Student: What surface does this minibinder cover on its target, a dienelactone hydrolase domain-containing protein?

The target sequence is: MPTFWENIIVDGSEMQVYSSLPSGDGEFPAVVIAHPASGVSDFTQSIADKRAESGYVAVAMDLFHRVTPDMVSDGTPRNSYLDDSQIIQDVDATLSWMQSFPTIDSDRIGITGFCMGGRIAWLAAASMDAFKVVIPY

The 64-residue starting binder is: EMLWVLEITITHEGVDYVFPAGIADPTPEVIRAVLRLVLEEDGLDDAPDAEVILRLEREEFKPQ

In silico complex, binder last:
């Protein structure tokens, strides 16, 4: 099961994206994953890996890519800096980048998310037409 | 855009778990795929004593 990180540029900021792909050839459905407050941690990566084991191209965006260490040095939580319009930019850039995957069936893309990521999943599904399914945990 | 809301209630060992899902085209195939993913995430995909109730409701998804 191939896994890799990639950087994409969103409005001048580098967003890392964790990808986990199903083994084998062909077209697969895809799922975009919105992480919880812990970011793209081992938990979020394990979710992506489980989806790939079930036959989905799984892509987890680092939605904290604009948050620097100085912004949280006083104990301010990272998720307090998230802005809905910027989140939509990030999701849209991720979808555009996913078009480079020949193994993704673009008619079967879903979005899921955990805790704060659950709201983000609903926000994204409400704001754009790309997603056929939303599962907000 | 118009979405269907699928409410999945799983009862296992006396505990109820409720999951919503939004679905653009709720064919039986899509509903089954969504249910499988939810069950696998909770570790209940091989729990024959789990009870599952599905409620499907059409709901207008909010525009901006």
């Amino acid at each position: 099961m191939p896994t890799f990180w990639e950087n994409i540029i969103v409005d001048g900021s580098e967003m890392q994206v964790y990808s986990s792909l199903p083994s084998g050839d062909g077209e697969f459905p895809a799922v975009v994953i919105a992480h919880p407050a812990s970011g793209v941690s081992d938990f979020t990566q394990s979710i992506a890996d489980k989806r790939a084991e079930s036959g989905y191209v799984a892509v987890a965006m680092d939605l904290f890519h604009r948050v620097t260490p100085d912004m949280v040095s006083d104990g301010t939580p990272r998720n307090s800096y998230l802005d809905d319009s910027q989140i939509i930019q990030d999701v849209d850039a991720t979808l555009s980048w996913m078009q480079s995957f020949p193994t993704i069936d673009s008619d079967r893309i879903g979005i899921t998310g955990f805790c704060m990521g659950g709201r983000i999943a609903w926000l994204a599904a409400a704001s754009m037409d790309a997603f056929k399914v939303v599962i907000p945990y | 855009e118009m979405l269907w809301v699928l409410e999945i209630t799983i009862t296992h060992e006396g505990v109820d778990y409720v999951f919503p899902a939004g679905i653009a085209d709720p064919t039986p195939e899509v509903i089954r795929a969504v249910l499988r993913l939810v069950l696998e995430e909770d570790g209940l995909d091989d729990a024959p004593d789990a009870e599952v109730i599905l409620r499907l409701e059409r709901e207008e998804f909010k525009p901006q």

Tutor: The site centres on the target's terminal strand, Val133 to Tyr137, and the helices and loops around it, which mix hydrophobic and polar side chains. Every structure and outcome here is computed, with no experiment behind it. Each step mutates the parent sequence, meaning the best design so far, and is compared with it.

Student: Suppose someone swaps in F61V. Would that be an upgrade for binding?

Tutor: No, the prediction is more of a wash. The binder has no reliable placement with either residue at this loop position, so there are no contacts to compare. The parent sequence stays.

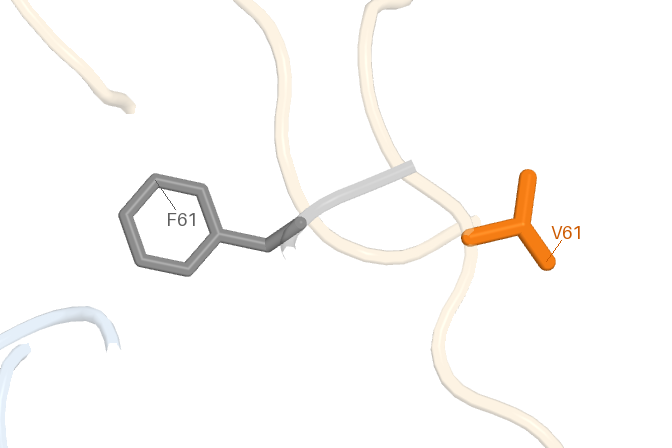
F61V, with the old binder overlaid on the new pose and no target residue close enough to draw; close-ups show old side chains gray, new ones orange and target residues blue. Throughout, dashed lines are the polar contacts of just the one model drawn; a bond that most other predictions lack is treated as absent in the text.

Student: Any binding penalty from E41W?

Tutor: Yes, a predicted penalty. A bulky ring replaces an acid in the binder's first helix, but neither version docks convincingly, so the cause is unclear.

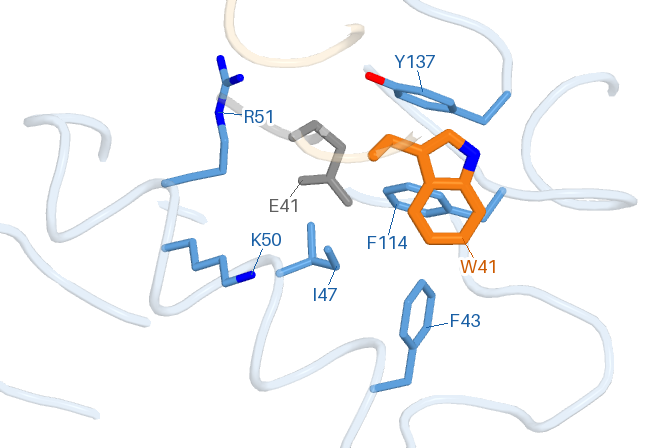
E41W, with target residues including Ile47, Arg51, Phe114 and Tyr137.

Student: Would G22A with F61L strengthen how the binder grips the target?

Tutor: No, the pair weakens the modelled grip. One mutation lies in the binder's second strand, the other in a loop. Placement remains uncertain, and neither can be blamed alone.

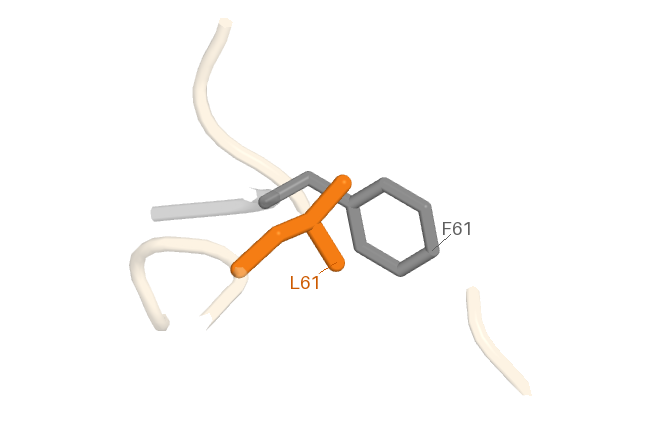
F61L, with the old binder overlaid on the new pose and no target residue near enough to show.

Student: Would swapping in E40R be an upgrade?

Tutor: No, a predicted downgrade. It reverses a charge on the binder's first helix, with no trustworthy contacts before or after to explain the loss.

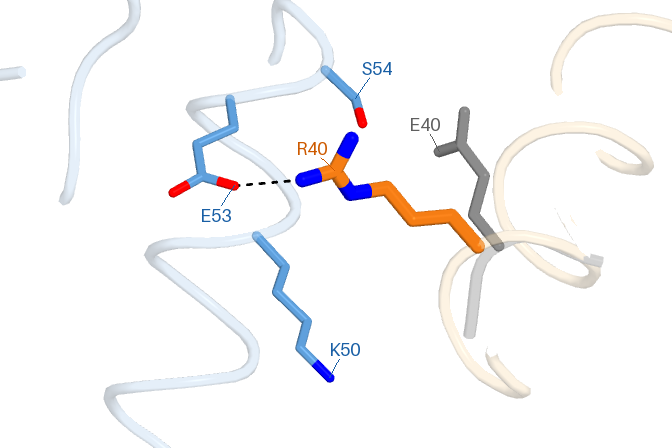
E40R, with target Lys50, Glu53 and Ser54.

Student: Does A21K carry a binding penalty?

Tutor: Yes, a computed penalty. A long, charged side chain replaces a methyl group on the binder's second strand, though without a dependable pose the reason stays open.

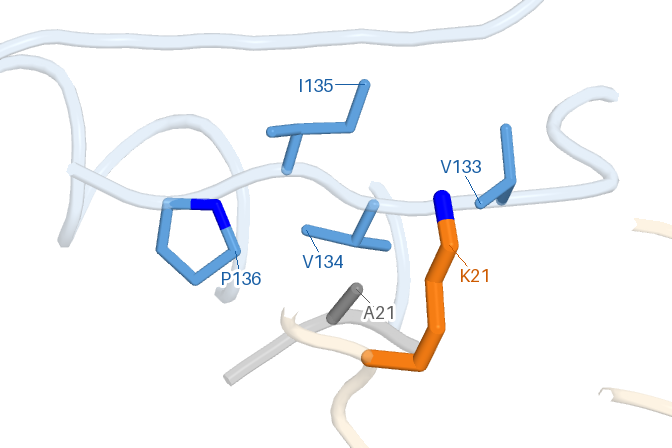
A21K, with target Val133 through Pro136.

Student: Would G22V strengthen the grip?

Tutor: No, it is expected to weaken it. Valine adds a branched side chain to that same strand, but again neither version has a settled position. The starting binder remains the parent sequence.

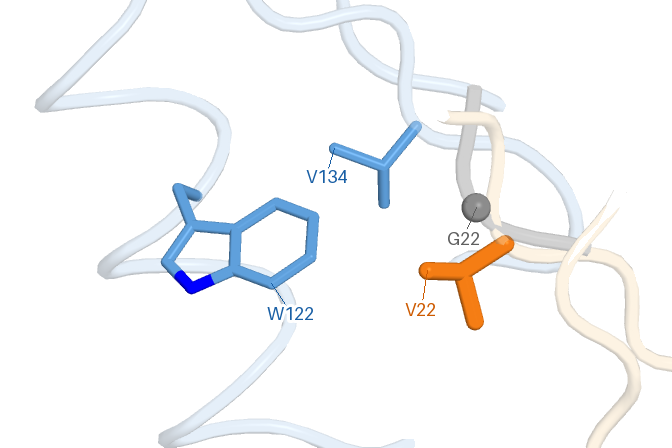
G22V, with target Trp122 and Val134.

Student: Suppose someone puts in F19Q. Is that an upgrade?

Tutor: Yes, a large predicted upgrade. The previously unplaced binder now docks, with Gln19 on its second strand resting against target Ile135 and Tyr137 and hydrogen bonding to the backbone of Pro136. Phenylalanine's side chain cannot make that bond, so a slimmer, polar group probably suits this strand edge. F19Q enters the parent sequence.

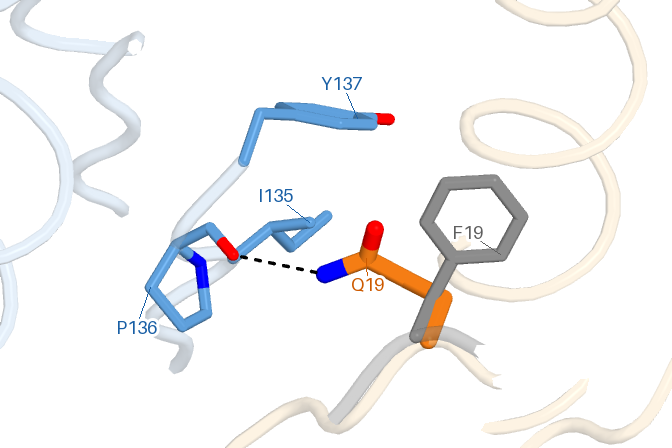
F19Q, with target Ile135, Pro136 and Tyr137.

Student: Any penalty from G22N?

Tutor: Yes, a heavy one in the prediction. Binder Gly22 makes a backbone-to-backbone hydrogen bond with target Val134, as paired strands do. With asparagine, the docking becomes uncertain, suggesting that this close approach leaves no room for a side chain. Glycine stays.

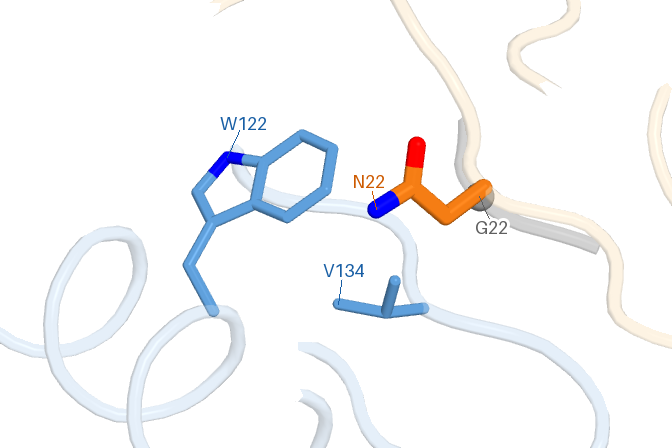
G22N overlaid on the parent's pose, with target Trp122 and Val134.

Student: Would D42Y tighten the binder's hold?

Tutor: Yes, it greatly strengthens predicted binding. Asp42, in the binder's first helix, has no lasting contact with the target, whereas Tyr42 lies against target Tyr137. The two aromatic side chains plausibly bury surface that the short acid cannot reach. D42Y is carried forward.

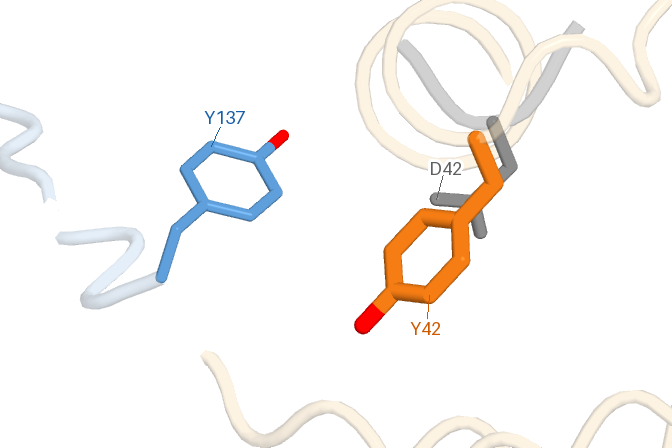
D42Y, with target Tyr137.

Student: Suppose A24D and L37F go in together. An upgrade?

Tutor: No, the modelled result is about even. Binder loop residue 24 keeps its backbone hydrogen bond and packing with target Lys132, and aspartate adds a salt bridge to it. In the binder's helix, Leu37 contacts target Tyr56 and Ile135; phenylalanine also reaches Val31, Arg51 and Thr112, with a backbone hydrogen bond to Arg51.

Elsewhere, binder Met2 gains contact with target Ala125, Phe131 and Lys132, while binder Val34 loses target Ile135. Added contacts need not mean a better design, and neither mutation is kept.

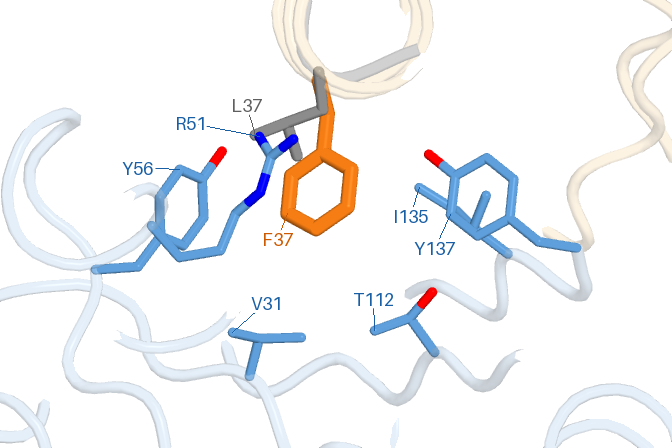
L37F, with target Val31, Arg51, Tyr56, Thr112, Ile135 and Tyr137.

Student: Is there a binding penalty from Q19Y?

Tutor: Yes, a large predicted penalty. Binder Gln19's packing and its hydrogen bond to target Pro136 give way to an unresolved pose. Both tyrosine and phenylalanine fare poorly here, so an aromatic ring probably fits badly, even with a polar tip.

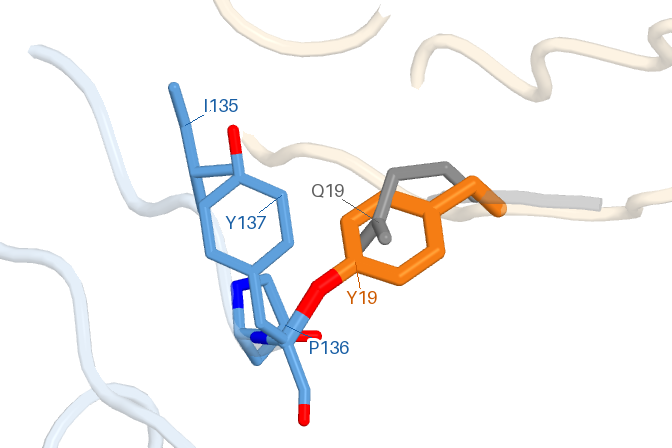
Q19Y, with target Ile135, Pro136 and Tyr137.

Student: Would A21W strengthen the grip?

Tutor: No, it sharply weakens the computed grip. Binder Ala21 just grazes target Trp122, Val134, Ile135 and Pro136, and with tryptophan no clear docking remains. Light contact may look like spare room, but this gap seems too shallow for a large ring.

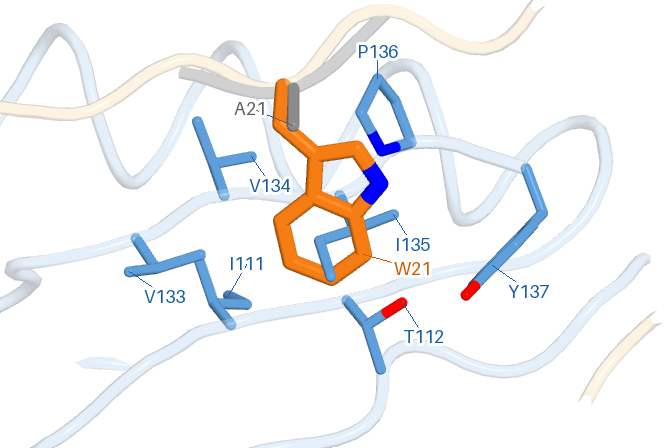
A21W overlaid on the parent's pose, with target Ile111, Thr112 and Val133 through Tyr137.

Student: If someone swaps in E1L, is that an upgrade?

Tutor: No, a predicted wash. Binder Glu1 sits near the like charge of target Asp129, while leucine only brushes that residue. Removing a repulsion may matter little at a chain end that can move away. The parent sequence is unchanged.

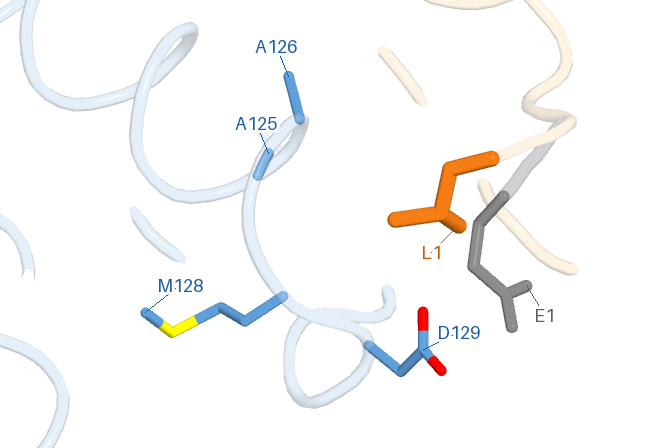
E1L, with target Ala125, Ala126, Met128 and Asp129.

Student: Any binding cost to G22D?

Tutor: Yes, a steep one is predicted. The pose that pairs binder Gly22 with target Val134 is no longer dependable. Since valine and asparagine also lose here, crowding is a likelier cause than charge alone.

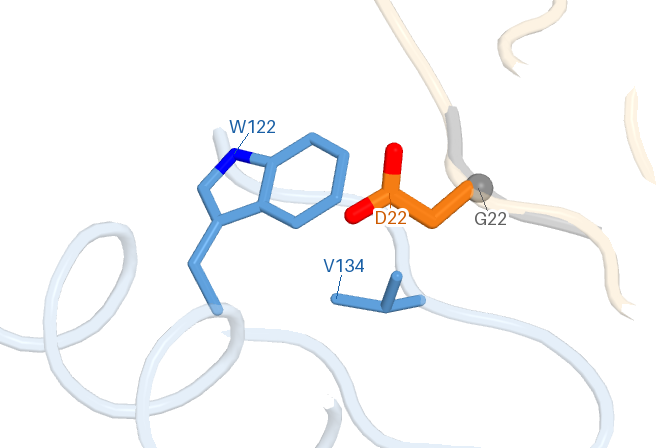
G22D overlaid on the parent's pose, with target Trp122 and Val134.

Student: Would L37D strengthen how the binder holds on?

Tutor: Yes, it strengthens modelled binding. Binder Leu37 leans on target Tyr56 and Ile135. Aspartate gives up Tyr56 and keeps Ile135, adding a salt bridge to target Arg51 and both side-chain and backbone hydrogen bonds to target Tyr137. Binder Val38 also shifts its packing from target Ile135 to Tyr137, gaining a backbone hydrogen bond there.

The acid probably satisfies polar partners that leucine and phenylalanine side chains cannot. L37D joins the parent sequence.

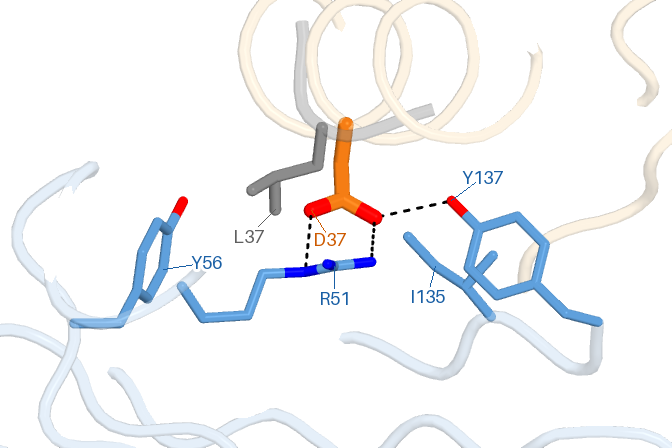
L37D, with target Arg51, Tyr56, Ile135 and Tyr137.

Student: Suppose someone combines Y42M and F61M. Would that be an upgrade?

Tutor: No, a major predicted downgrade. In the parent sequence, Tyr42 meets target Tyr137, and binder Phe61 nestles against target Trp122, Ala125, Ala126 and Val134. With flexible methionines replacing both rings, the binder cannot be placed reliably. Either mutation, or both, could be responsible.

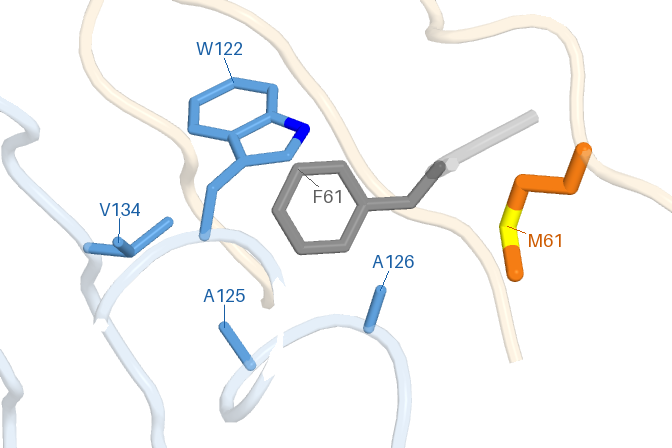
F61M overlaid on the parent's pose, with target Trp122, Ala125, Ala126 and Val134.

Student: Any penalty from A21M with E40K?

Tutor: Yes, a severe computed penalty. Beforehand, binder Ala21 skims the target strand and Trp122, and binder Glu40 lightly meets target Ser54; afterwards, the pose is uncertain. Crowding at position 21 would fit the lysine and tryptophan results, but arginine at 40 also loses, so neither mutation can be singled out. Both are dropped.

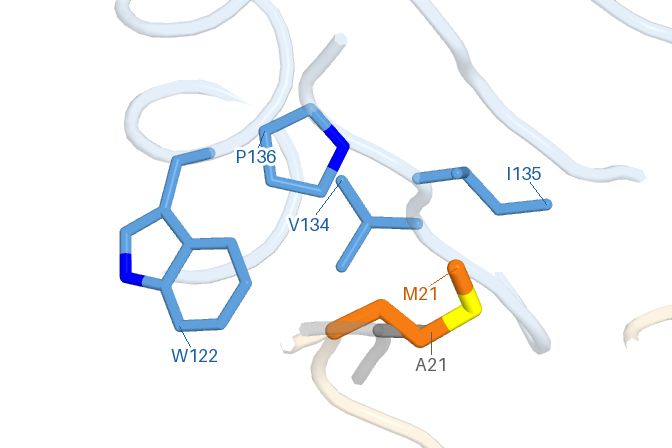
A21M overlaid on the parent's pose, with target Trp122, Val134, Ile135 and Pro136.

Student: Would E41Q with F61V strengthen the grip?

Tutor: Yes, predicted binding strengthens, and both are kept. Binder residue 41 trades its salt bridge with target Arg51 for a hydrogen bond, still lying against target Phe114 and Tyr137. Binder Val61 retains only target Ala126 from phenylalanine's partners.

These contacts don't readily explain the gain. Perhaps a neutral amide is preferable now that binder Asp37 pairs with the same arginine, but neither mutation appears alone in this background.

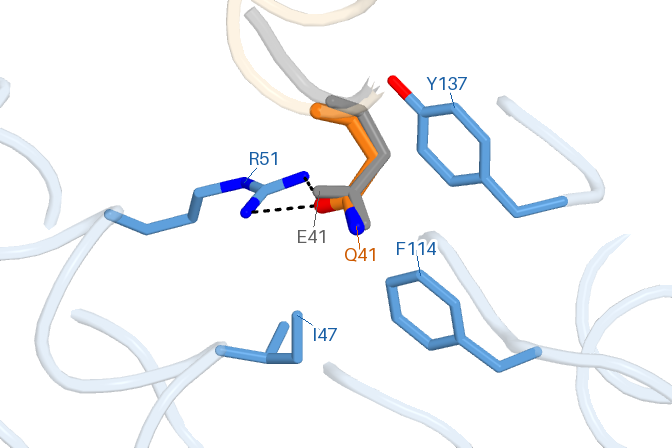
E41Q, with target Ile47, Arg51, Phe114 and Tyr137.

Student: Which design comes out best overall?

Tutor: The one carrying F19Q, L37D, E41Q, D42Y and F61V. It is predicted to bind far better than the start, with a confidently modelled interface.

Its sequence is: EMLWVLEITITHEGVDYVQPAGIADPTPEVIRAVLRDVLEQYGLDDAPDAEVILRLEREEVKPQ

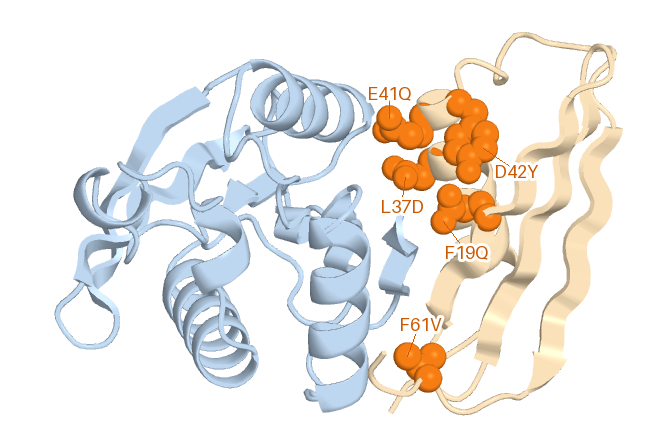
The whole final complex, with the target pale blue, the binder pale orange and side chains that differ from the start as orange spheres.

Student: So what does this target want from a binder?

Tutor: The predictions favor close backbone pairing along the target's terminal strand and the loop before it, with binder Gly22 bonded to target Val134 and binder Ala24 to target Lys132. That goes with glycine at binder position 22, a small residue at 21, and a slender hydrogen bond donor at 19, where glutamine reaches the backbone of target Pro136.

On the binder's helix, they favor an acid at 37 for target Arg51 and Tyr137, and an aromatic ring at 42 against that tyrosine. Binder Gln41 and Val61 are supported as a pair. Around these, binder Met2, Val34, Val38 and Pro63 supply hydrophobic contact.

The predictions argue against side chains at binder position 22, bulk at 21 and aromatic rings at 19, and more tentatively against positive charge at 40 or tryptophan at 41.